# Side-chain changes in a minibinder against antibiotic biosynthesis monooxygenase

The surface that this binder covered on its target, antibiotic biosynthesis monooxygenase, was helical and lay near the start of the target sequence. Leucines, valines, a methionine and a tyrosine made it largely hydrophobic, with charged residues alongside.

Target sequence: MEYNAAFFGLQEVYFLVLKEEKGEQFALEMLKKVMERTLGKAYTFAGFRKGDPHSFARVVEGRDEAVGLHVEFPEVTERAIVYQFHTDPFPNLKGHVDSEKLDAAYMKFKVEFLLGKDWSYRTTKHLWNGDAYTEHVIEKK

Starting binder, 85 residues: GIDYDKLTSSQLMAFVMLLGGMLFPIDDVSKMSIDELKDQAKILFQVDKIMGTKSSKVFSDFAIATLKELLGLTDEEAKEKYDSS

Here is the predicted structure of the unmutated complex.
């Protein structure tokens, strides 16, 4: 599936205008709200079992592919998920916001909503640092 | 430009729903205060202008059509409003 530049471009411009007009913290909070609402509806419609890492991988991959992101899940176990973005969803935000802050706008929601509060994630690789892909390791505590 | 302080709550809601449909579900828009609606309408209109320049004139055409429909403007008035906003 081809990267949907209009879809992601709209969100990028929305963030940049918000940042300029209302400041970075407000822009991140609004992006987080947009992502929570849109992803939450998409994941609920697809159907998932909260706390099930295989269900996480299925619905997350399904939505990402539907909007033209190439993602991979090289590891999915009862206690760990390795989740990789091989397509940068927001390439035009590089240099305008810290990657960790941007990714948190949707990664915290994905993990808590689909898995629960006893799961967390950390970022081990990032496209903005010159790595071949962005990688999040999601683990049960 | 657009005087958002003179718009009704219904006009502001329609603005935000039409321009922000890819970003907001309808029920989220219905919960916004009038100040939130004004802020979002201003921001979303700027976004559509930028997207109309940098991506596709479909965005600018839609923003002009939105002005025409919601503000009861002629084609010429809507274009002038768009250009001056």
């Amino acid at each position: 599936m081809e990267y949907n530049a209009a879809f992601f471009g709209l969100q990028e411009v929305y963030f940049l205008v918000l940042k300029e007009e209302k400041g970075e913290q407000f822009a991140l909070e609004m992006l987080k709200k947009v992502m929570e609402r849109t992803l939450g509806k998409a994941y609920t419609f697809a159907g998932f079992r909260k706390g099930d890492p295989h269900s996480f991988a299925r619905v997350v991959e399904g939505r990402d592919e539907a909007v033209g992101l190439h993602v991979e899940f090289p590891e999915v176990t009862e206690r760990a998920i390795v989740y990789q973005f091989h397509t940068d969803p927001f390439p035009n935000l590089k240099g305008h916001v810290d990657s960790e802050k941007l990714d948190a706008a949707y990664m915290k929601f994905k993990v808590e909503f689909l898995l629960g509060k006893d799961w967390s994630y950390r970022t081990t690789k990032h496209l903005w640092n010159g790595d071949a892909y962005t990688e999040h390791v999601i683990e049960k505590k | 430009g657009i005087d958002y302080d003179k718009l009704t709550s219904s006009q502001l809601m329609a603005f935000v729903m039409l321009l922000g449909g890819m970003l907001f579900p309808i029920d989220d828009v219905s919960k916004m205060s009038i100040d939130e609606l004004k802020d979002q309408a201003k921001i979303l209109f700027q976004v559509d202008k930028i997207m109309g320049t940098k991506s596709s004139k479909v965005f600018s055409d839609f923003a002009i059509a939105t002005l025409k429909e919601l503000l009861g403007l002629t084609d010429e008035e809507a274009k002038e409003k768009y250009d001056s906003s």

In the starting model, the binder's third helix laid Ile43, Leu44, Val47, Ile50 and Met51 along the target stretch from Gly9 to Leu18. A binder loop, Met22 to Pro25, covered neighbouring target residues, including Met30, Val34 and Arg37. Helix and loop both touched target Tyr14.

All structures and changes in binding were computed, with none measured in the laboratory. Each round mutated the best design so far, called the reference, and was judged against it.

## Round 1: Val47 to Ala

Mutating Val47 to Ala in the binder's third helix gave a far poorer predicted binder. Valine had nestled against target Val13, Tyr14 and Val17, whereas the alanine variant could not be placed reliably on the target. Trimming the side chain probably left a hydrophobic space unfilled. The starting design remained the reference.

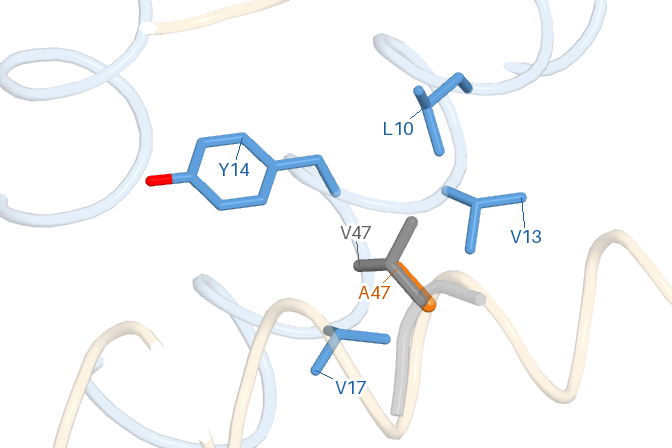
Binder Val47 to Ala, with the old side chain in gray, the new one in orange, and target Leu10, Val13, Tyr14 and Val17 in blue. Each close-up shows one of several predicted models, with close polar atoms joined by dashes; a bond that most other predictions lack is treated as absent in the text.

## Round 2: Ile50 to Ala and Phe59 to Ile

Ile50 to Ala in the third helix, paired with Phe59 to Ile in the fourth, ranked far worse and was dropped. Ile50 had rested on target Val13, and Phe59 had grazed target Leu10. The variant yielded no trustworthy model of the complex. Both mutations removed hydrophobic bulk, but their effects could not be separated.

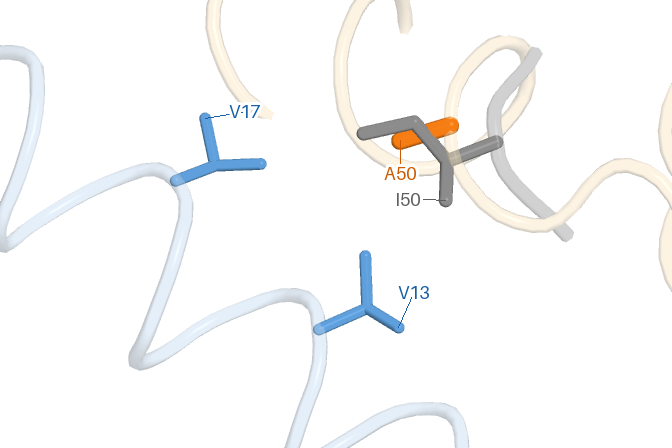
Binder Ile50 to Ala, beside target Val13 and Val17.

## Round 3: Gln46 to Arg

Predicted affinity rose when Gln46, in the third helix, became Arg. Glutamine had leaned on target Val17. Arginine kept that contact and added salt bridges to target Glu20 and Glu21. Its long stem and positive tip apparently suited a spot where hydrophobic surface met acidic residues. This variant became the reference.

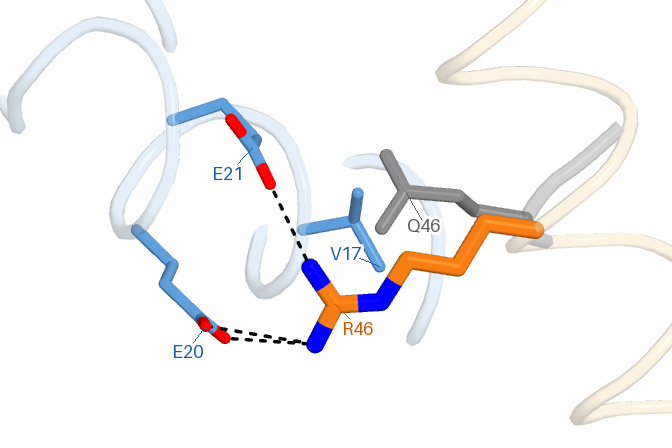
Binder Gln46 to Arg, with target Val17, Glu20 and Glu21.

## Round 4: Gln40 to Met

Gln40 to Met, also in the third helix, left the ranking about level. Glutamine's hydrogen bond to target Tyr14 gave way to a hydrophobic contact with target Phe26. Among other shifts, the backbone of binder Leu19 picked up a hydrogen bond to Tyr14, while binder Asp28 lost its salt bridge to target Arg37. Gains and losses may have cancelled, and Gln40 stayed.

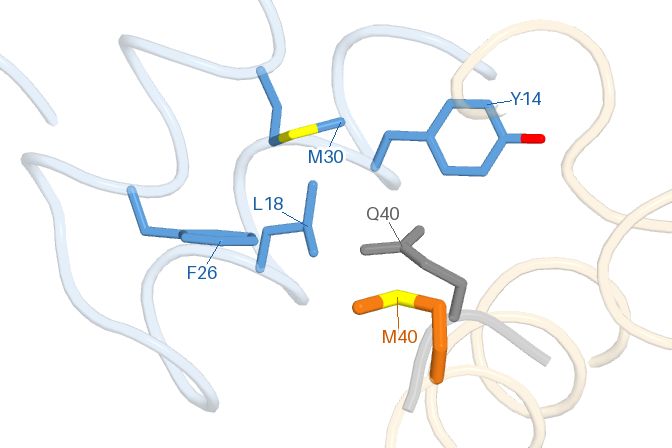
Binder Gln40 to Met, among target Tyr14, Leu18, Phe26 and Met30.

## Round 5: Asp28 to Glu

Lengthening Asp28 to Glu in the binder's second helix was predicted to be harmless, though of no benefit. Aspartate had formed a salt bridge with target Arg37, while glutamate, despite its identical charge, found no lasting partner. The bridge therefore seemed to contribute little, as is common for ion pairs exposed to water. The reference was unchanged.

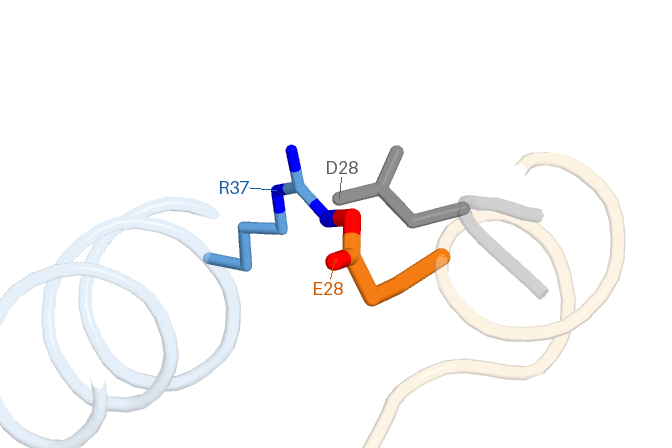
Binder Asp28 to Glu, with target Arg37.

## Round 6: Pro25 to Ala

The loop mutation Pro25 to Ala came out far behind in the prediction. Proline had lain against target Arg37, which alanine only brushed. Nearby loop contacts shifted, with binder Met22 leaving target Leu10 and binder Leu23 leaving target Tyr14. Because proline restricts the backbone, it may have shaped the loop as well as supplying a contact. It was retained.

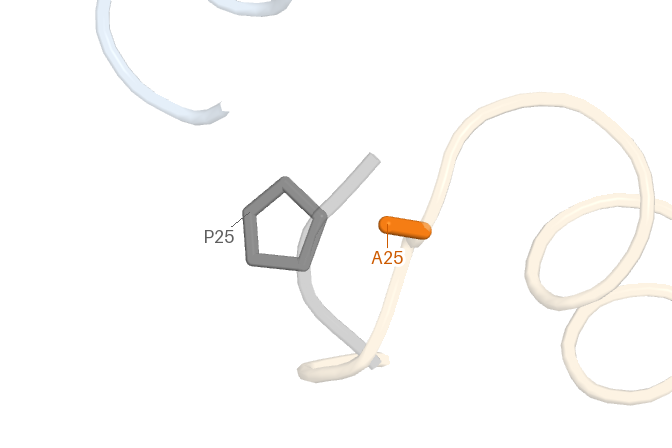
Binder Pro25 to Ala, with the old binder laid onto the new pose and no target residue near enough to draw.

## Round 7: Leu23 to Ile

With Leu23 changed to Ile in the same loop, predicted affinity held roughly steady. Leucine had touched target Gln11 and Tyr14, and isoleucine touched Tyr14 and Val34. A hydrophobic side chain of equal size apparently served about as well despite its different branching. The reference kept leucine.

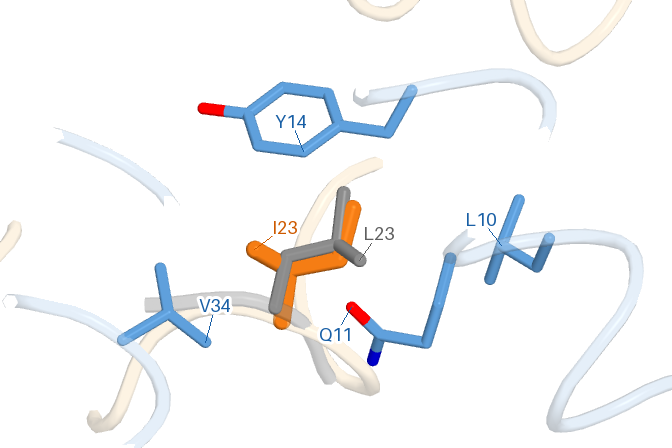
Binder Leu23 to Ile, near target Leu10, Gln11, Tyr14 and Val34.

## Round 8: Gln40 to Val

Gln40 to Val ranked far worse and was set aside. Glutamine had hydrogen-bonded to target Tyr14, but with valine no dependable binding arrangement emerged. Losing that bond was unlikely to be the whole cause, since methionine had been tolerated. Valine may have been too short to reach the target, or its branching next to the backbone may have disturbed the third helix.

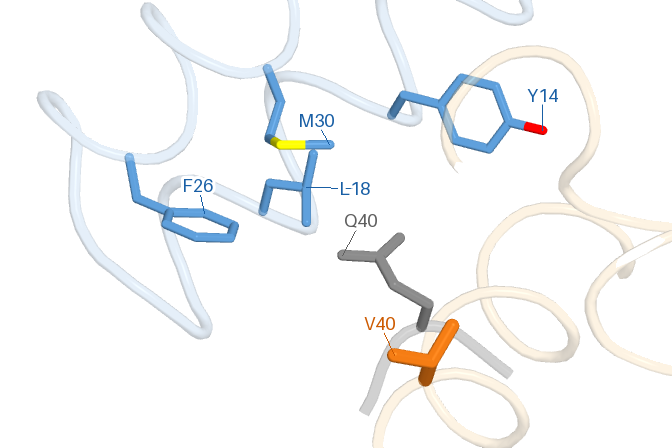
Binder Gln40 to Val, with target Tyr14, Leu18, Phe26 and Met30.

## Round 9: Ser55 to Phe

Replacing Ser55 with Phe, late in the third helix, produced a better predicted binder. Serine had scarcely reached target Ala6, whereas phenylalanine settled against target Ala5. Small alanine side chains leave room on a helix surface, and the ring plausibly covered nonpolar area that serine could not. Phe55 joined Arg46 in the reference.

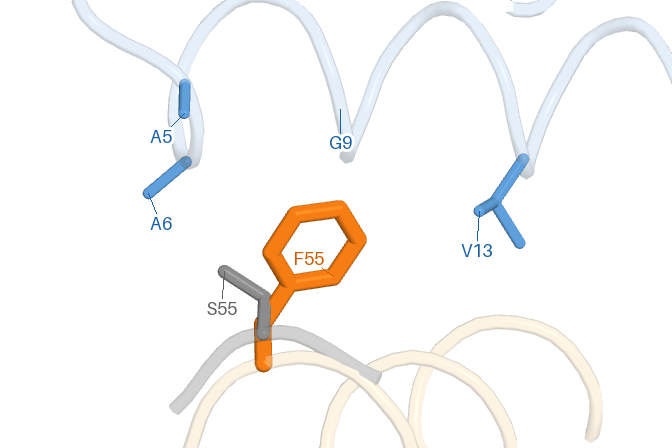
Binder Ser55 to Phe, alongside target Ala5, Ala6, Gly9 and Val13.

## Round 10: Asp48 to Tyr

Asp48 to Tyr, in the third helix, came out ahead in the prediction and was carried forward. Aspartate had made no persistent contact with the target, and tyrosine only skimmed target Leu10. So faint a contact did not explain the gain, although removing a charge near hydrophobic surface may have helped.

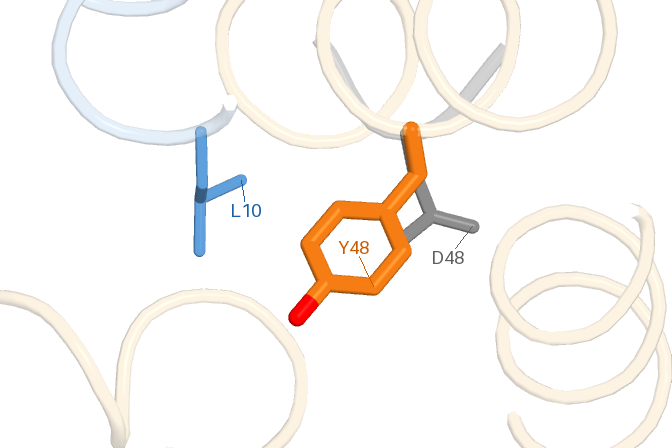
Binder Asp48 to Tyr, with target Leu10.

## Round 11: Met22 to Glu and Ile50 to Lys

Predicted affinity fell when Met22 to Glu in the loop was combined with Ile50 to Lys in the third helix. Binder position 22 still touched target Leu10, and Lys50 kept the contact with target Val13 while adding Val17. Both mutations, however, put a charge against hydrophobic residues, probably at the cost of stripping away its water. Neither could be blamed individually, and neither was kept.

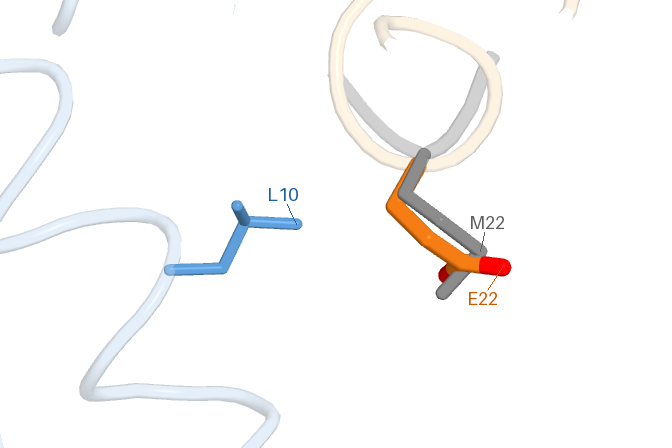
Binder Met22 to Glu, beside target Leu10.

## Round 12: Phe24 to Leu and Asp28 to Tyr

Together, Phe24 to Leu in the loop and Asp28 to Tyr in the second helix ranked better. Phe24 had contacted target Tyr14. Leucine preserved this, reached target Met30 and made a backbone hydrogen bond to target Arg37. Tyr28 gave up the salt bridge with Arg37 and lay against target Met30 and Lys33.

Binder Leu23 also gained contacts with target Leu10 and Gln11, and binder Pro25 with Lys33, suggesting a more snugly seated loop. The credit could not be divided between the mutations, and both entered the reference.

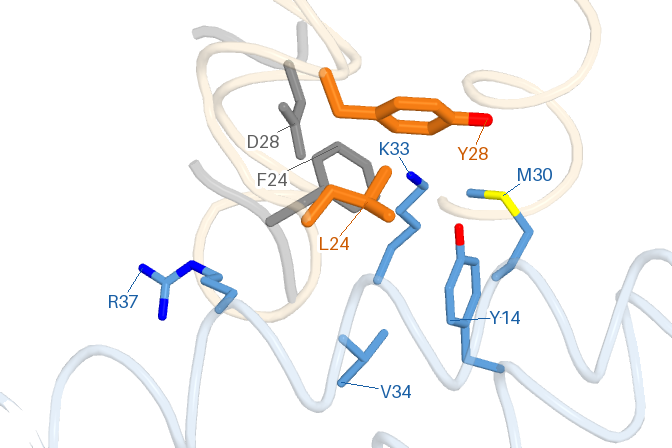
Binder Phe24 to Leu and Asp28 to Tyr, with target Tyr14, Met30, Lys33, Val34 and Arg37.

## Round 13: Gly21 to Pro and Phe55 to Trp

The combination of Gly21 to Pro in the first helix and Phe55 to Trp in the third was predicted to be harmful. Glycine's backbone hydrogen bond to target Arg37 disappeared, and proline made no stable contact in its place. Tryptophan sat on target Ala6 instead of Ala5, and binder Leu24 parted from target Met30. Proline may have distorted the approach to the loop, though the larger ring could also have been responsible. Both were discarded.

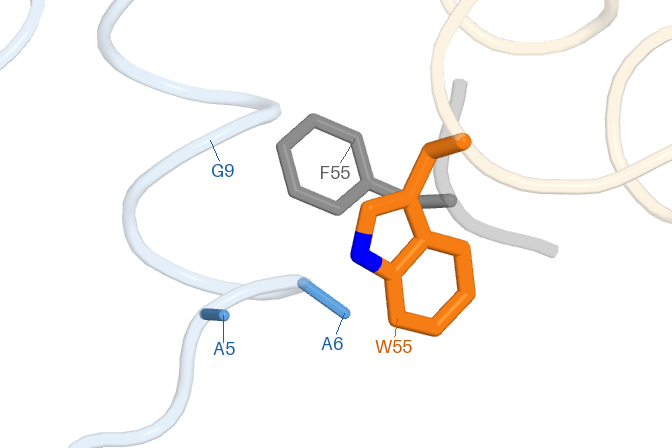
Binder Phe55 to Trp, near target Ala5, Ala6 and Gly9.

## Round 14: Phe59 to Lys

Phe59 to Lys, in the fourth helix, made a much poorer predicted binder. In the reference, the ring by now rested on target Leu10. Lysine held no steady contact, and the loop lost its Leu23 contact with target Val34 and its Leu24 contact with target Met30. Phenylalanine probably supported hydrophobic packing that a flexible, charged side chain could not, and it stayed in place.

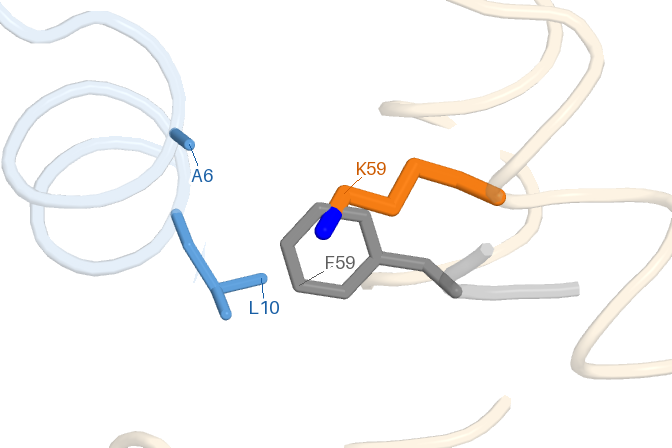
Binder Phe59 to Lys, with target Ala6 and Leu10.

## Round 15: Arg46 to Asp

Mutating Arg46 to Asp put the design behind in the prediction. The contact with target Val17 and the salt bridges to target Glu20 and Glu21 were lost, leaving a negative charge close to Glu21. Attraction had probably turned into repulsion, consistent with the preference for positive charge suggested by round 3. Arg46 was retained.

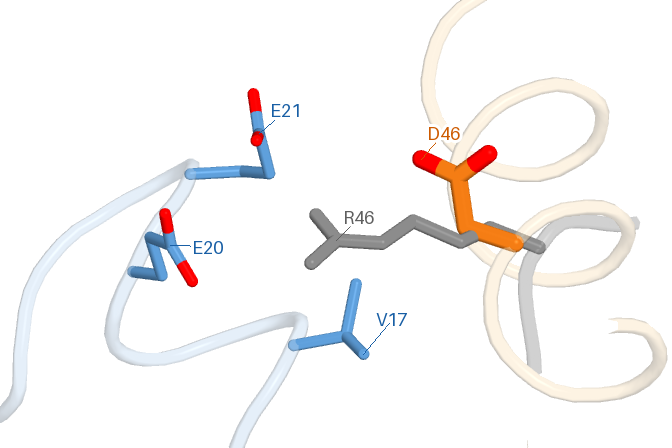
Binder Arg46 to Asp, beside target Val17, Glu20 and Glu21.

## Round 16: Val47 to Arg

Predicted affinity fell sharply with Val47 to Arg. Valine had fitted against target Val13, Tyr14 and Val17, but the variant could not be positioned with any certainty. Arginine had found acidic partners from binder position 46, whereas here it would presumably have forced a long, charged group into a hydrophobic patch. The reference stood.

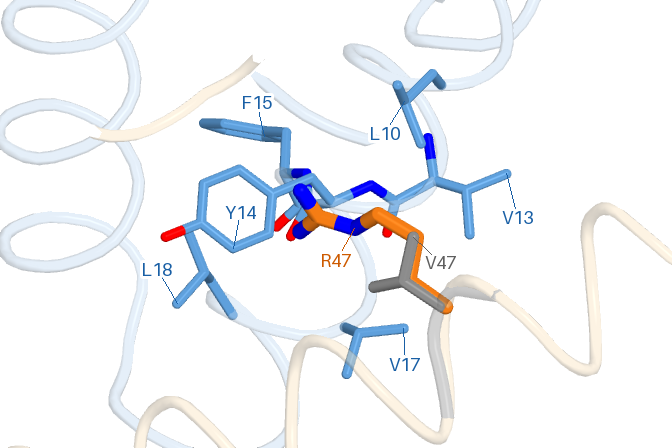
Binder Val47 to Arg, with the variant laid onto the earlier design's pose near target Leu10, Val13, Tyr14, Val17 and Leu18.

## Round 17: Ile43 to Phe and Val47 to Met

Ile43 to Phe and Val47 to Met, a turn apart on the third helix, together ranked far worse. Ile43 had touched target Tyr14, Val17, Leu18 and Glu21, next to the patch under Val47. No reliable complex was obtained for the variant. Both replacements were hydrophobic but larger, so crowding by either was a plausible cause. Neither was adopted.

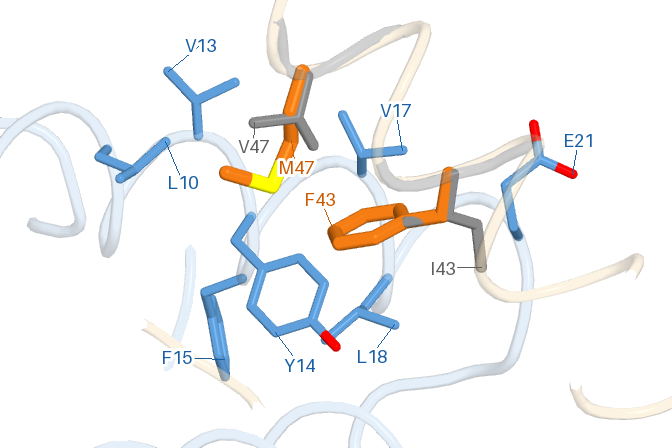
Binder Ile43 to Phe and Val47 to Met, with the variant laid onto the earlier design's pose near target Val13, Tyr14, Val17, Leu18 and Glu21.

## Round 18: Val47 to Tyr

Val47 to Tyr was predicted to be very harmful, and valine stayed. Tyrosine still met target Val13 and Tyr14 but exchanged Val17 for Leu10. Binder Gly21 lost its hydrogen bond to target Arg37, and binder Leu23 lost touch with target Gln11 and Val34. A new salt bridge from binder Asp27 to Arg37 evidently did not compensate. With smaller and larger residues alike ranking far behind, position 47 seemed to demand a close match in size and shape.

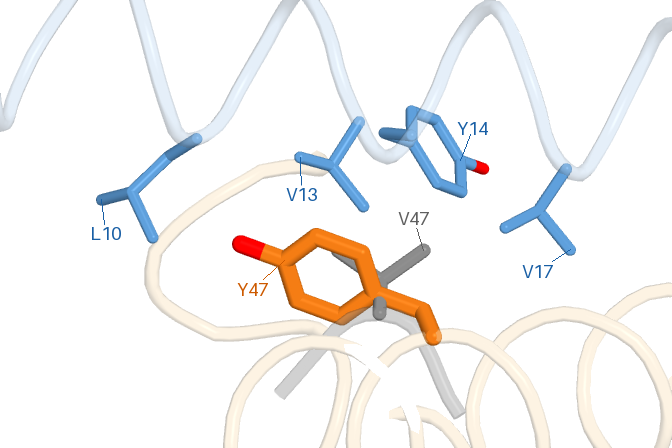
Binder Val47 to Tyr, among target Leu10, Val13, Tyr14 and Val17.

## The best-ranked design

The reference from round 12 was the best of the series. It carried Phe24 to Leu, Asp28 to Tyr, Gln46 to Arg, Asp48 to Tyr and Ser55 to Phe. It ranked far better than the start, and its interface was modelled with confidence.

Final sequence: GIDYDKLTSSQLMAFVMLLGGMLLPIDYVSKMSIDELKDQAKILFRVYKIMGTKFSKVFSDFAIATLKELLGLTDEEAKEKYDSS

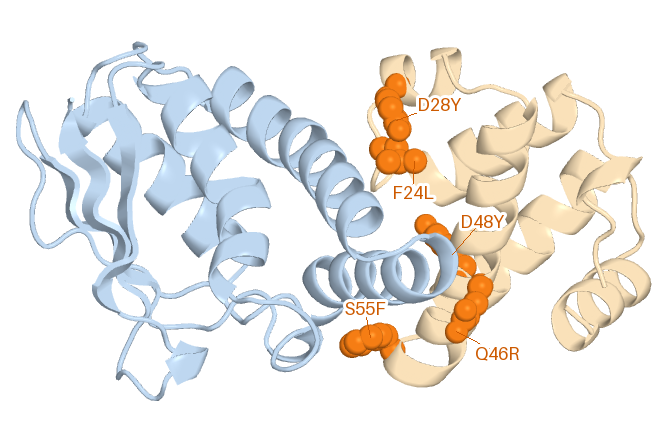
The whole final complex, with the target in pale blue, the binder in pale orange and the side chains that differ from the start as orange spheres.

## What this target wants from a binder

The predictions favored closely fitted aliphatic side chains over target Val13, Tyr14 and Val17, above all binder Val47, flanked by Ile43 and Ile50. Around them, they favored a long, positive residue at binder position 46 facing target Glu20 and Glu21, and phenylalanines at binder positions 55 and 59 against target Ala5 and Leu10. Binder position 40 accepted glutamine or methionine, both long and flexible, and tyrosine outranked aspartate at 48 for unclear reasons.

Toward target Met30, Lys33 and Arg37, the predictions favored binder Pro25 and the pairing of Leu24 with Tyr28. Leucine and isoleucine ranked alike at nearby position 23.

The binder changes they argued against were shrinking or enlarging Val47, valine at 40, alanine at 25, an acid at 46 and lysine at 59. Charges at 22 and 50, and proline at 21 with tryptophan at 55, were also disfavored, though they were tested only as pairs.